Residue replacements in a minibinder against a ketosteroid isomerase homolog

Target, a ketosteroid isomerase homolog from Bacteroidota (possibly one domain of the protein): MKKIIYTAKVLVILILSSISSYAQQFNGNRDDIDVILKNTAQFSAYVMASDYQGISNSYTADAKIFPNKSNILSGDSIIEYWTLPEGISTPYHKIRQEEITIVGNTAYDYGYYEGKTKHKDGRISTWAGKYVIVWKKVDADWKMYLDIWNSTPQQSLP

Starting binder, 86 residues: NNKYKPNEYNGYSPNEIFKALKMAYSIVSKMPLSKEDKKELRKEIFKLILPLLIEAAENEYIDLFEGEIEVDGGKYKLTLEKIKEQ

Computed backbone of the complex, before any changes:
């Protein structure tokens, strides 16, 4: 019945219109911000694909990461950190910026992340947190220089 | 006036699309409709949602999405998994 199809369309449109995207604040050159956003999505894709070379190439050569309950890691320790044991994967990984500020060839980026781990037995576990990333512009690209994160008590992305 | 709203980057996430499905089904359950009409309305809603969920998952490079939903007192897990060739 065409009334049912119309009702379905109206409900979906109204509900999606009522779901607020969280306000994001991006300060600086739009082209630079767009590169950082693209590279952020690509990093999550590398994590979900277990593409360790892609993950490593997302960082500057002199980058540092700051995992929870760990020393500061650099060099080969960064890729070792991201490398999962065989049979374990990350089928879902998402980063959502709350604010990016470009200052010359440096960018300050913070927001939230969430993801899921698929364990060897097929069980799925969920995790979420918050991060700060300092980016550096390398030629015409942007790479992560400093990357710190820790978990949050509430797991939600808008 | 220095705020940037990247419309191409502010698309709905898979979680937001799935939340919309759950909200729509909750509204349908409360409508003064016959069981047959509610079933048909849920079918049409899902036809609209599934393409949006697939697009959201692809835009975020997600190969596996899972969510739980209640339909007529039954609880179901919806799984969307991208099948990859060897």

At the start, the binder's two helices lie against the target's largely hydrophobic N-terminal helix, including Ile4, Ala8, Val12 and Ile15. The binder's N-terminal segment sits by target Phe26, Arg30 and Asp34, and its residues 60 to 62 reach target Ala41, Tyr92 and Lys94. All structures and binding effects here come from computation, not measurement. Each variant is made from, and compared with, the best design so far, called the working design.

1. Ile17Leu in helix 1 and Glu66Arg in strand 2. Ile17 only grazes target Leu16, and Glu66 grazes target Lys116 and Ile124. The model suggests that the pair lowers affinity, so the starting design stands. The variant has no reliable pose. An arginine near target Lys116 could be repelled, but neither replacement is tested alone.

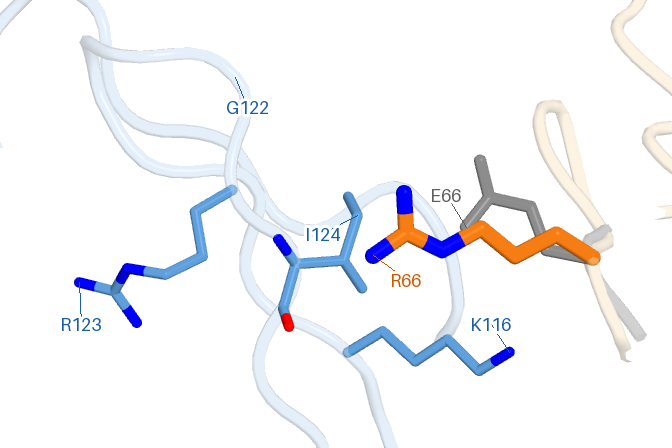
Glu66Arg overlaid on the earlier pose near target Lys116 and Ile124, with the old side chain gray, the new one orange and target residues blue. Throughout, dashed lines are the polar contacts of just the one model drawn; the description keeps to bonds found in a majority of the models.

2. Asn7Tyr and Tyr9Arg, both in strand 1. Asn7 has no steady partner, and Tyr9 rests on target Asp34. Predicted verdict: a gain, and this becomes the working design. The pose shifts. Tyr7 packs against target Phe26 and Arg30, while Arg9 hydrogen-bonds to target Gln24 and lies on Phe26. The backbones of binder residues 7, 9 and 11 now pair with target Phe26, Gln24 and Tyr22. This strand pairing probably explains the gain, with credit undivided between the replacements.

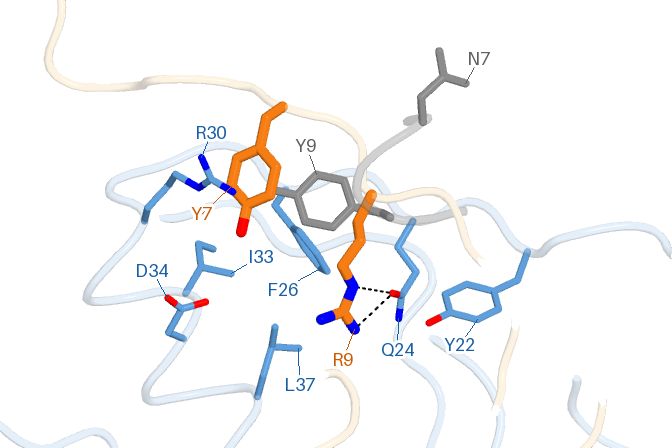
Asn7Tyr and Tyr9Arg near target Gln24, Phe26 and Arg30, with the old binder overlaid on the new pose.

3. Leu41Ser and Glu60Lys, both in helix 2. Leu41 packs against target Ile4, Thr7 and Ala8. Glu60 hydrogen-bonds to target Tyr22 and forms a salt bridge with Arg96. Note on this pair: predicted binding falls sharply, and it is dropped. No dependable pose emerges. Losing a hydrophobic anchor and facing an arginine with a positive charge could both contribute.

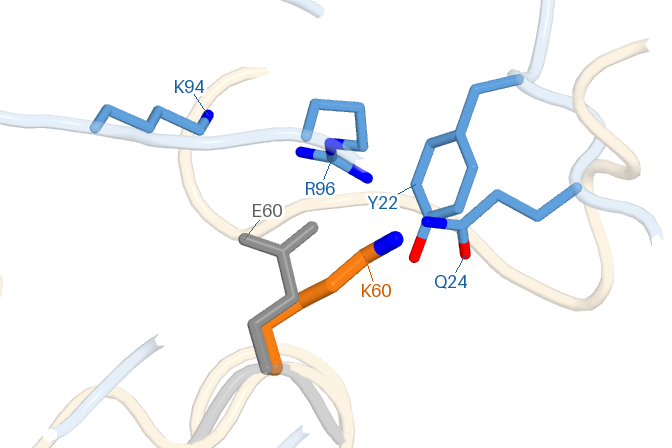
Glu60Lys overlaid on the earlier pose, near target Tyr22, Lys94 and Arg96.

4. Ile45Val in helix 2. Ile45 sits against target Ala8 and Val12. The model leaves affinity about where it was, and Ile45 stays. Valine keeps both contacts, so a slightly smaller branched side chain seems sufficient here.

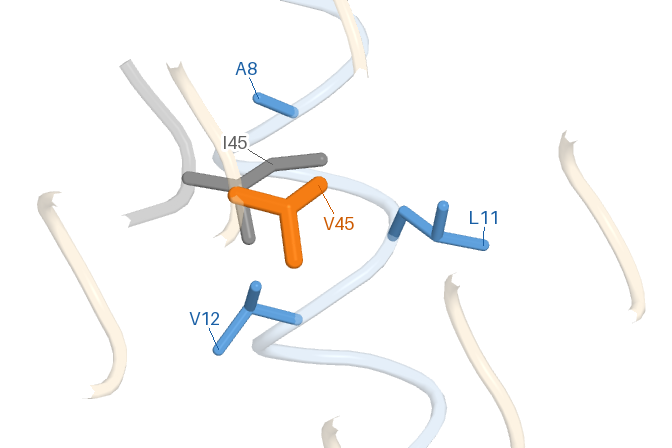
Ile45Val beside target Ala8, Leu11 and Val12.

5. Lys5Trp in the N-terminal loop and Gly11Pro in strand 1. Lys5 brushes target Phe26, and Gly11 pairs with the backbone of target Tyr22. Computed verdict: neutral, so neither is kept. Trp5 gains a backbone bond to target Gly28. Proline, which has no amide hydrogen, loses the Tyr22 pairing but bonds through its backbone to target Ser21, and binder Arg9 loses its bonds to target Gln24. Gains and losses may cancel.

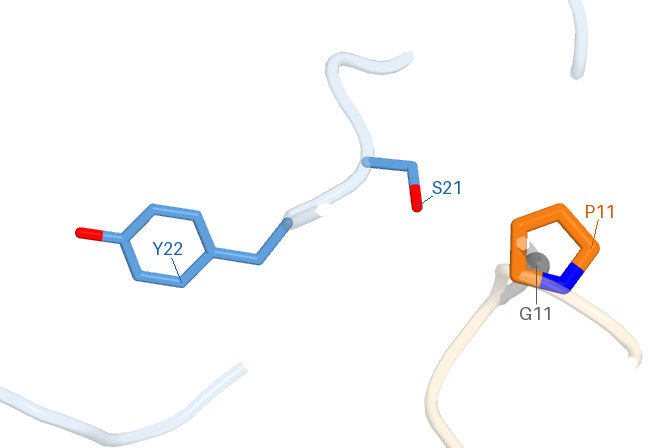
Gly11Pro beside target Ser21 and Tyr22.

6. Tyr4Ser in the N-terminal loop. Tyr4 lies against target Gly28. Note on Tyr4Ser: predicted binding goes up, and the replacement is carried forward. Serine only skims target Gly28 and Asn29, so the contacts do not explain the gain. A small polar residue may simply fit this loop more easily.

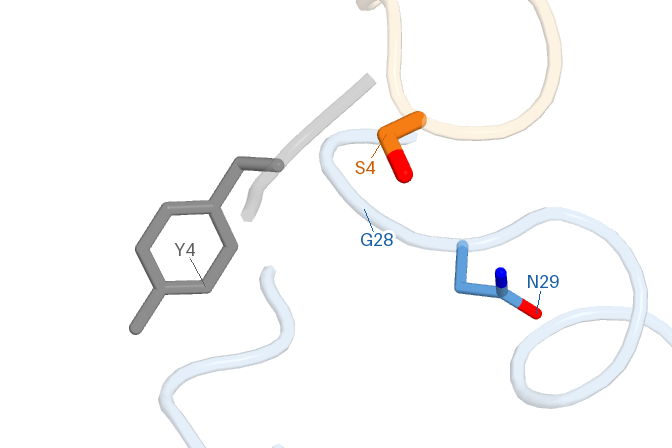
Tyr4Ser near target Gly28 and Asn29, with the old binder overlaid on the new pose.

7. Glu8Val in strand 1 and Glu16Arg in helix 1. Glu8 grazes target Gln24 and Gln25, and Glu16 packs against target Ile19 and Pro158. The model puts affinity higher than before, and both join the working design. Val8 makes only light contact, while Arg16 keeps Pro158 and bonds to the backbone of target Leu157. Valine's preference for strands may help, as may removing an acid near the target's C-terminus.

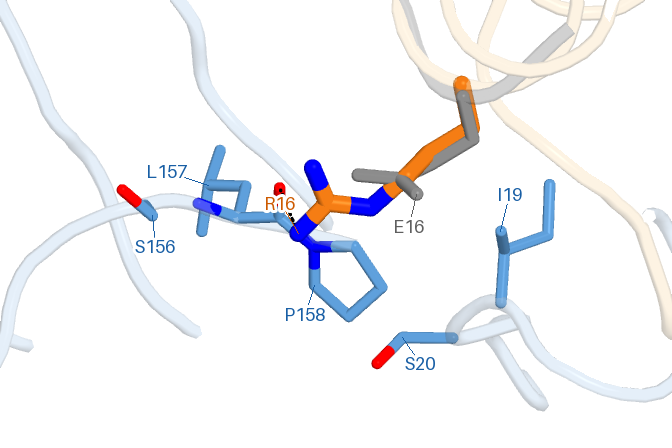
Glu16Arg near target Ile19, Leu157 and Pro158.

8. Tyr12Leu, in the loop after strand 1. Tyr12 hydrogen-bonds to the backbone of target Leu16 and packs against Leu16, Ile19, Ser20 and Ser21. Predicted verdict: a large loss, and Tyr12 stays. Leucine retains only the Ser21 contact. This corner of the target seems to suit a ring that can also form a hydrogen bond.

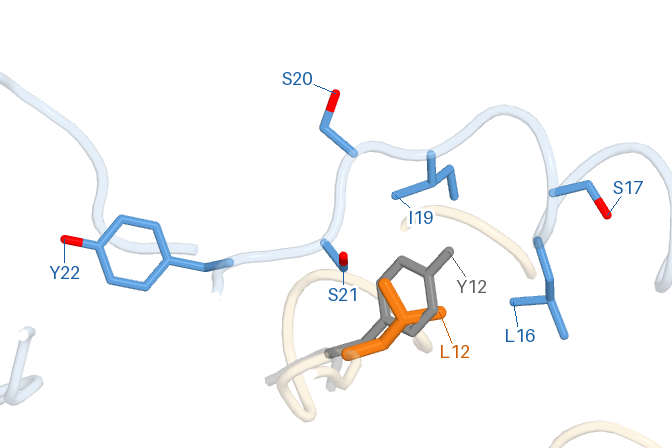
Tyr12Leu among target Leu16, Ile19, Ser20 and Ser21.

9. Tyr7Phe in strand 1 and Glu60Asn in helix 2. Tyr7 pairs with target Phe26 and packs against it and Arg30. Glu60 now forms salt bridges with target Lys94 and Arg96. Note on this pair: computed binding drops steeply, and it is discarded. Phe7 keeps the tyrosine's contacts, while Asn60 offers neutral hydrogen bonds to target Tyr22, Lys94 and Arg96. The missing charge is the likelier cause, though this variant does not isolate it.

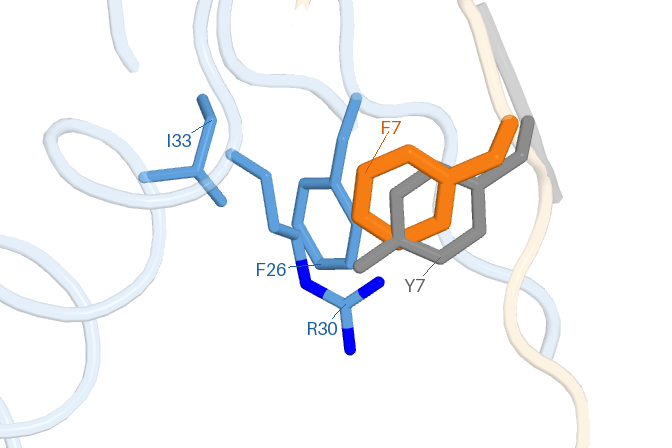
Tyr7Phe beside target Phe26, Arg30 and Ile33.

10. Lys3Ser in the N-terminal loop and Leu48Ser in helix 2. Lys3 makes a backbone bond to target Arg30 and a salt bridge with Asp31. Leu48 covers target Ala8, Lys9 and Val12. The model suggests lower affinity, and the working design is unchanged. Both serines make only glancing contact, and binder Ile45 loses target Val12. Either the lost charge pair or the thinner hydrophobic packing could be responsible.

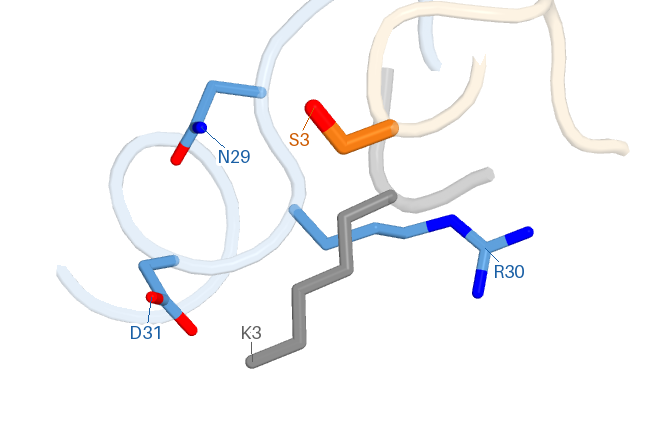
Lys3Ser near target Asn29, Arg30 and Asp31.

11. Arg9Met in strand 1. Arg9 pairs with the backbone of target Gln24, makes a further hydrogen bond to it, and packs on Phe26. Computed verdict: a large loss, so Arg9 remains. Methionine preserves the pairing and packing but not the extra bond, and binder Arg16 loses its bond to target Leu157. Arginine's polar, charged tip appears to matter.

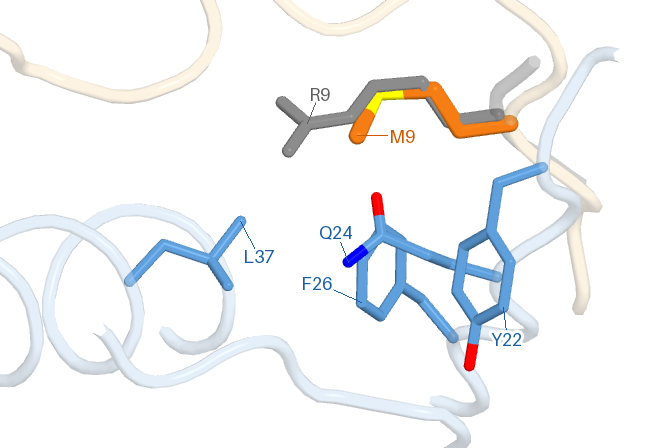
Arg9Met near target Tyr22, Gln24 and Phe26.

12. Ala20His in helix 1. Ala20 lightly touches target Ile15, Leu16 and Ile19. Note on Ala20His: predicted binding goes far down, and alanine stays. Histidine packs against target Ile15 and Ile19 and bonds to Ser18, but binder Tyr12 loses its hold on target Leu16, and binder Arg16 its bond to target Leu157. The bulky ring probably crowds out more useful contacts than it adds.

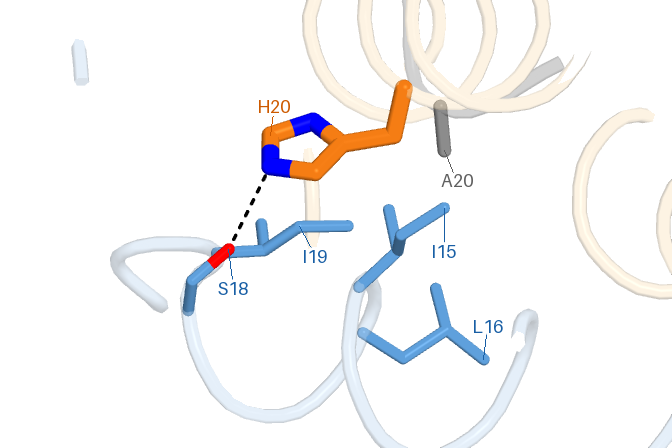
Ala20His among target Ile15, Leu16, Ser18 and Ile19.

13. Glu60Gln in helix 2. Glu60 bridges target Lys94 and Arg96. The model leaves affinity much lower than before, and Glu60 is retained. Glutamine has nearly the same shape yet hardly engages either residue. This single replacement points to the negative charge as what the basic patch needs.

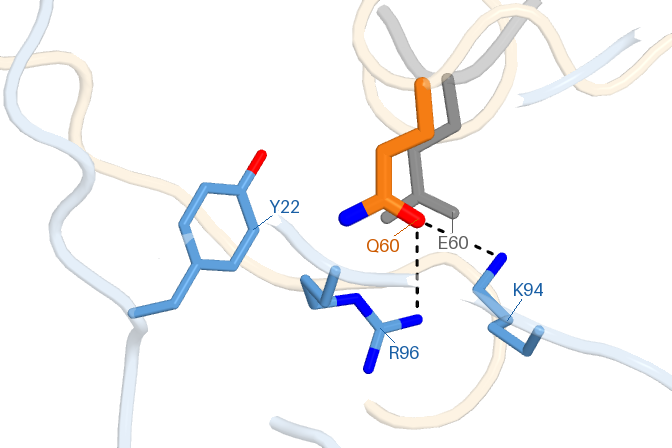
Glu60Gln facing target Tyr22, Lys94 and Arg96.

14. Lys3Arg in the N-terminal loop and Val28Leu in helix 1. Lys3 bonds to target Arg30 and Asp31, and Val28 grazes target Leu11. Predicted verdict: a loss, and neither is kept. Arg3 holds the Asp31 salt bridge but not the Arg30 backbone bond, and Leu28 has no steady partner. That backbone bond, also missing with Ser3, may count, but position 3 is not changed alone.

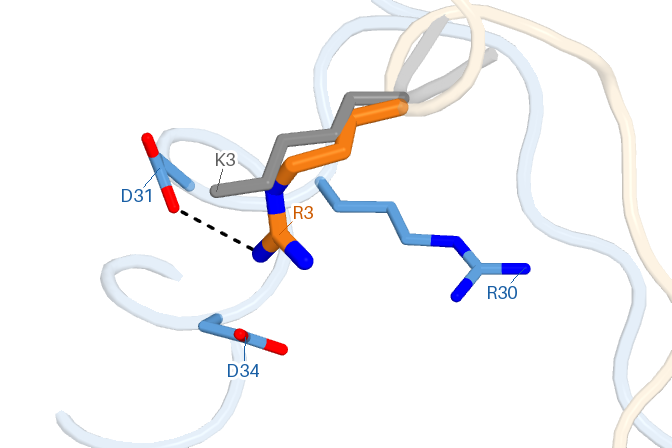
Lys3Arg near target Arg30, Asp31 and Asp34.

15. Val8Lys in strand 1 and Glu60Leu in helix 2. Val8 skims target Ala23, Gln24 and Gln25, and Glu60 pairs with target Lys94 and Arg96. Note on these two: modelled binding goes down, and they are set aside. Lys8 packs against target Gln25 and Leu60 against target Tyr22. The new packing may partly offset the lost salt bridges, as the drop is smaller than with Glu60Gln.

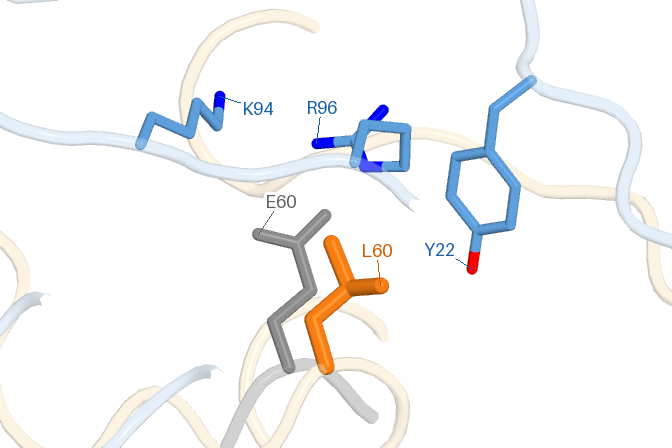
Glu60Leu facing target Tyr22, Lys94 and Arg96.

16. Arg16Ser in helix 1. Arg16 bonds to the backbone of target Leu157 and rests on Pro158. The model suggests higher affinity, and Ser16 enters the working design. Serine merely brushes target Ile19, Ser20 and Pro158, so the contacts give no clear reason. The arginine's bond seems dispensable, and a short side chain may fit with less strain.

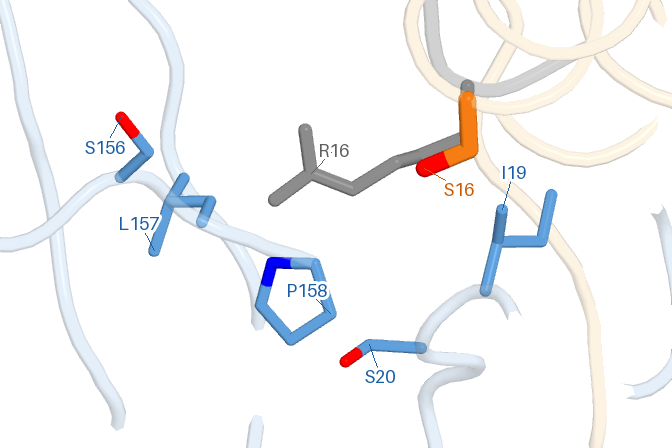
Arg16Ser near target Ile19, Ser20, Leu157 and Pro158.

17. Gly11Leu in strand 1 and Tyr12His in the following loop. Gly11 pairs with the backbone of target Tyr22. Tyr12 bonds to the backbone of target Leu16 and packs against Ile19, Ser20 and Ser21. Computed verdict: a gain, and both are kept. Leu11 preserves the pairing and adds packing on Tyr22. His12 lies against target Ile19 and Ser21 and bonds to the Ser20 backbone, as binder Ser16 now does too. Histidine plausibly supplies the polar ring that Leu12 lacks, though either replacement could drive the gain.

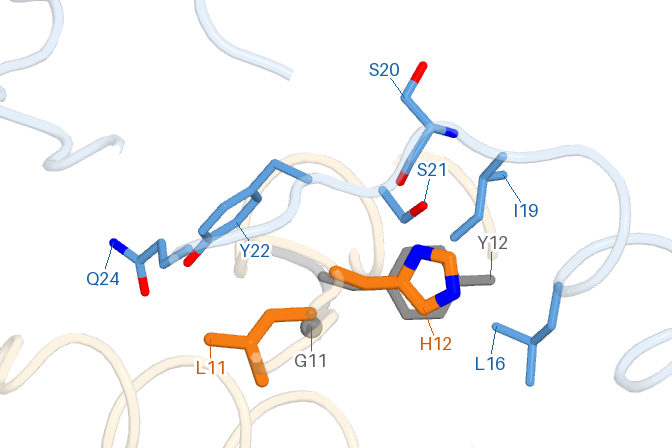
Gly11Leu and Tyr12His near target Ile19, Ser20, Ser21 and Tyr22.

The best design overall is variant 17, which carries Tyr4Ser, Asn7Tyr, Glu8Val, Tyr9Arg, Gly11Leu, Tyr12His and Glu16Ser. It is predicted to bind far better than the start, with a confidently modelled interface.

Final binder: NNKSKPYVRNLHSPNSIFKALKMAYSIVSKMPLSKEDKKELRKEIFKLILPLLIEAAENEYIDLFEGEIEVDGGKYKLTLEKIKEQ

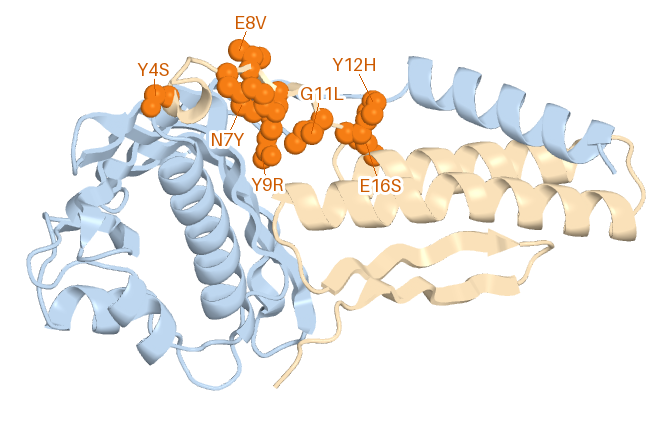
The whole final complex, with the target pale blue, the binder pale orange and side chains that differ from the start as orange spheres.

Against this target, the predictions favor a binder strand paired with target Tyr22, Gln24 and Phe26. That strand carries an aromatic residue at position 7, arginine at 9 and leucine at 11, followed by a hydrogen-bonding ring at 12. They also favor hydrophobic side chains at binder positions 23, 27, 41, 45, 48, 49 and 52 along the target's N-terminal helix, though most are not tested individually. Binder Glu60 supplies the negative charge for target Lys94 and Arg96, and binder Lys3 is best left opposite target Asp31. Small residues are preferred at binder positions 4, 16 and 20.

The predictions argue against removing the charge at 60, placing methionine at 9 or leucine at 12, and adding bulk at 20, even when the new side chain makes more contacts of its own.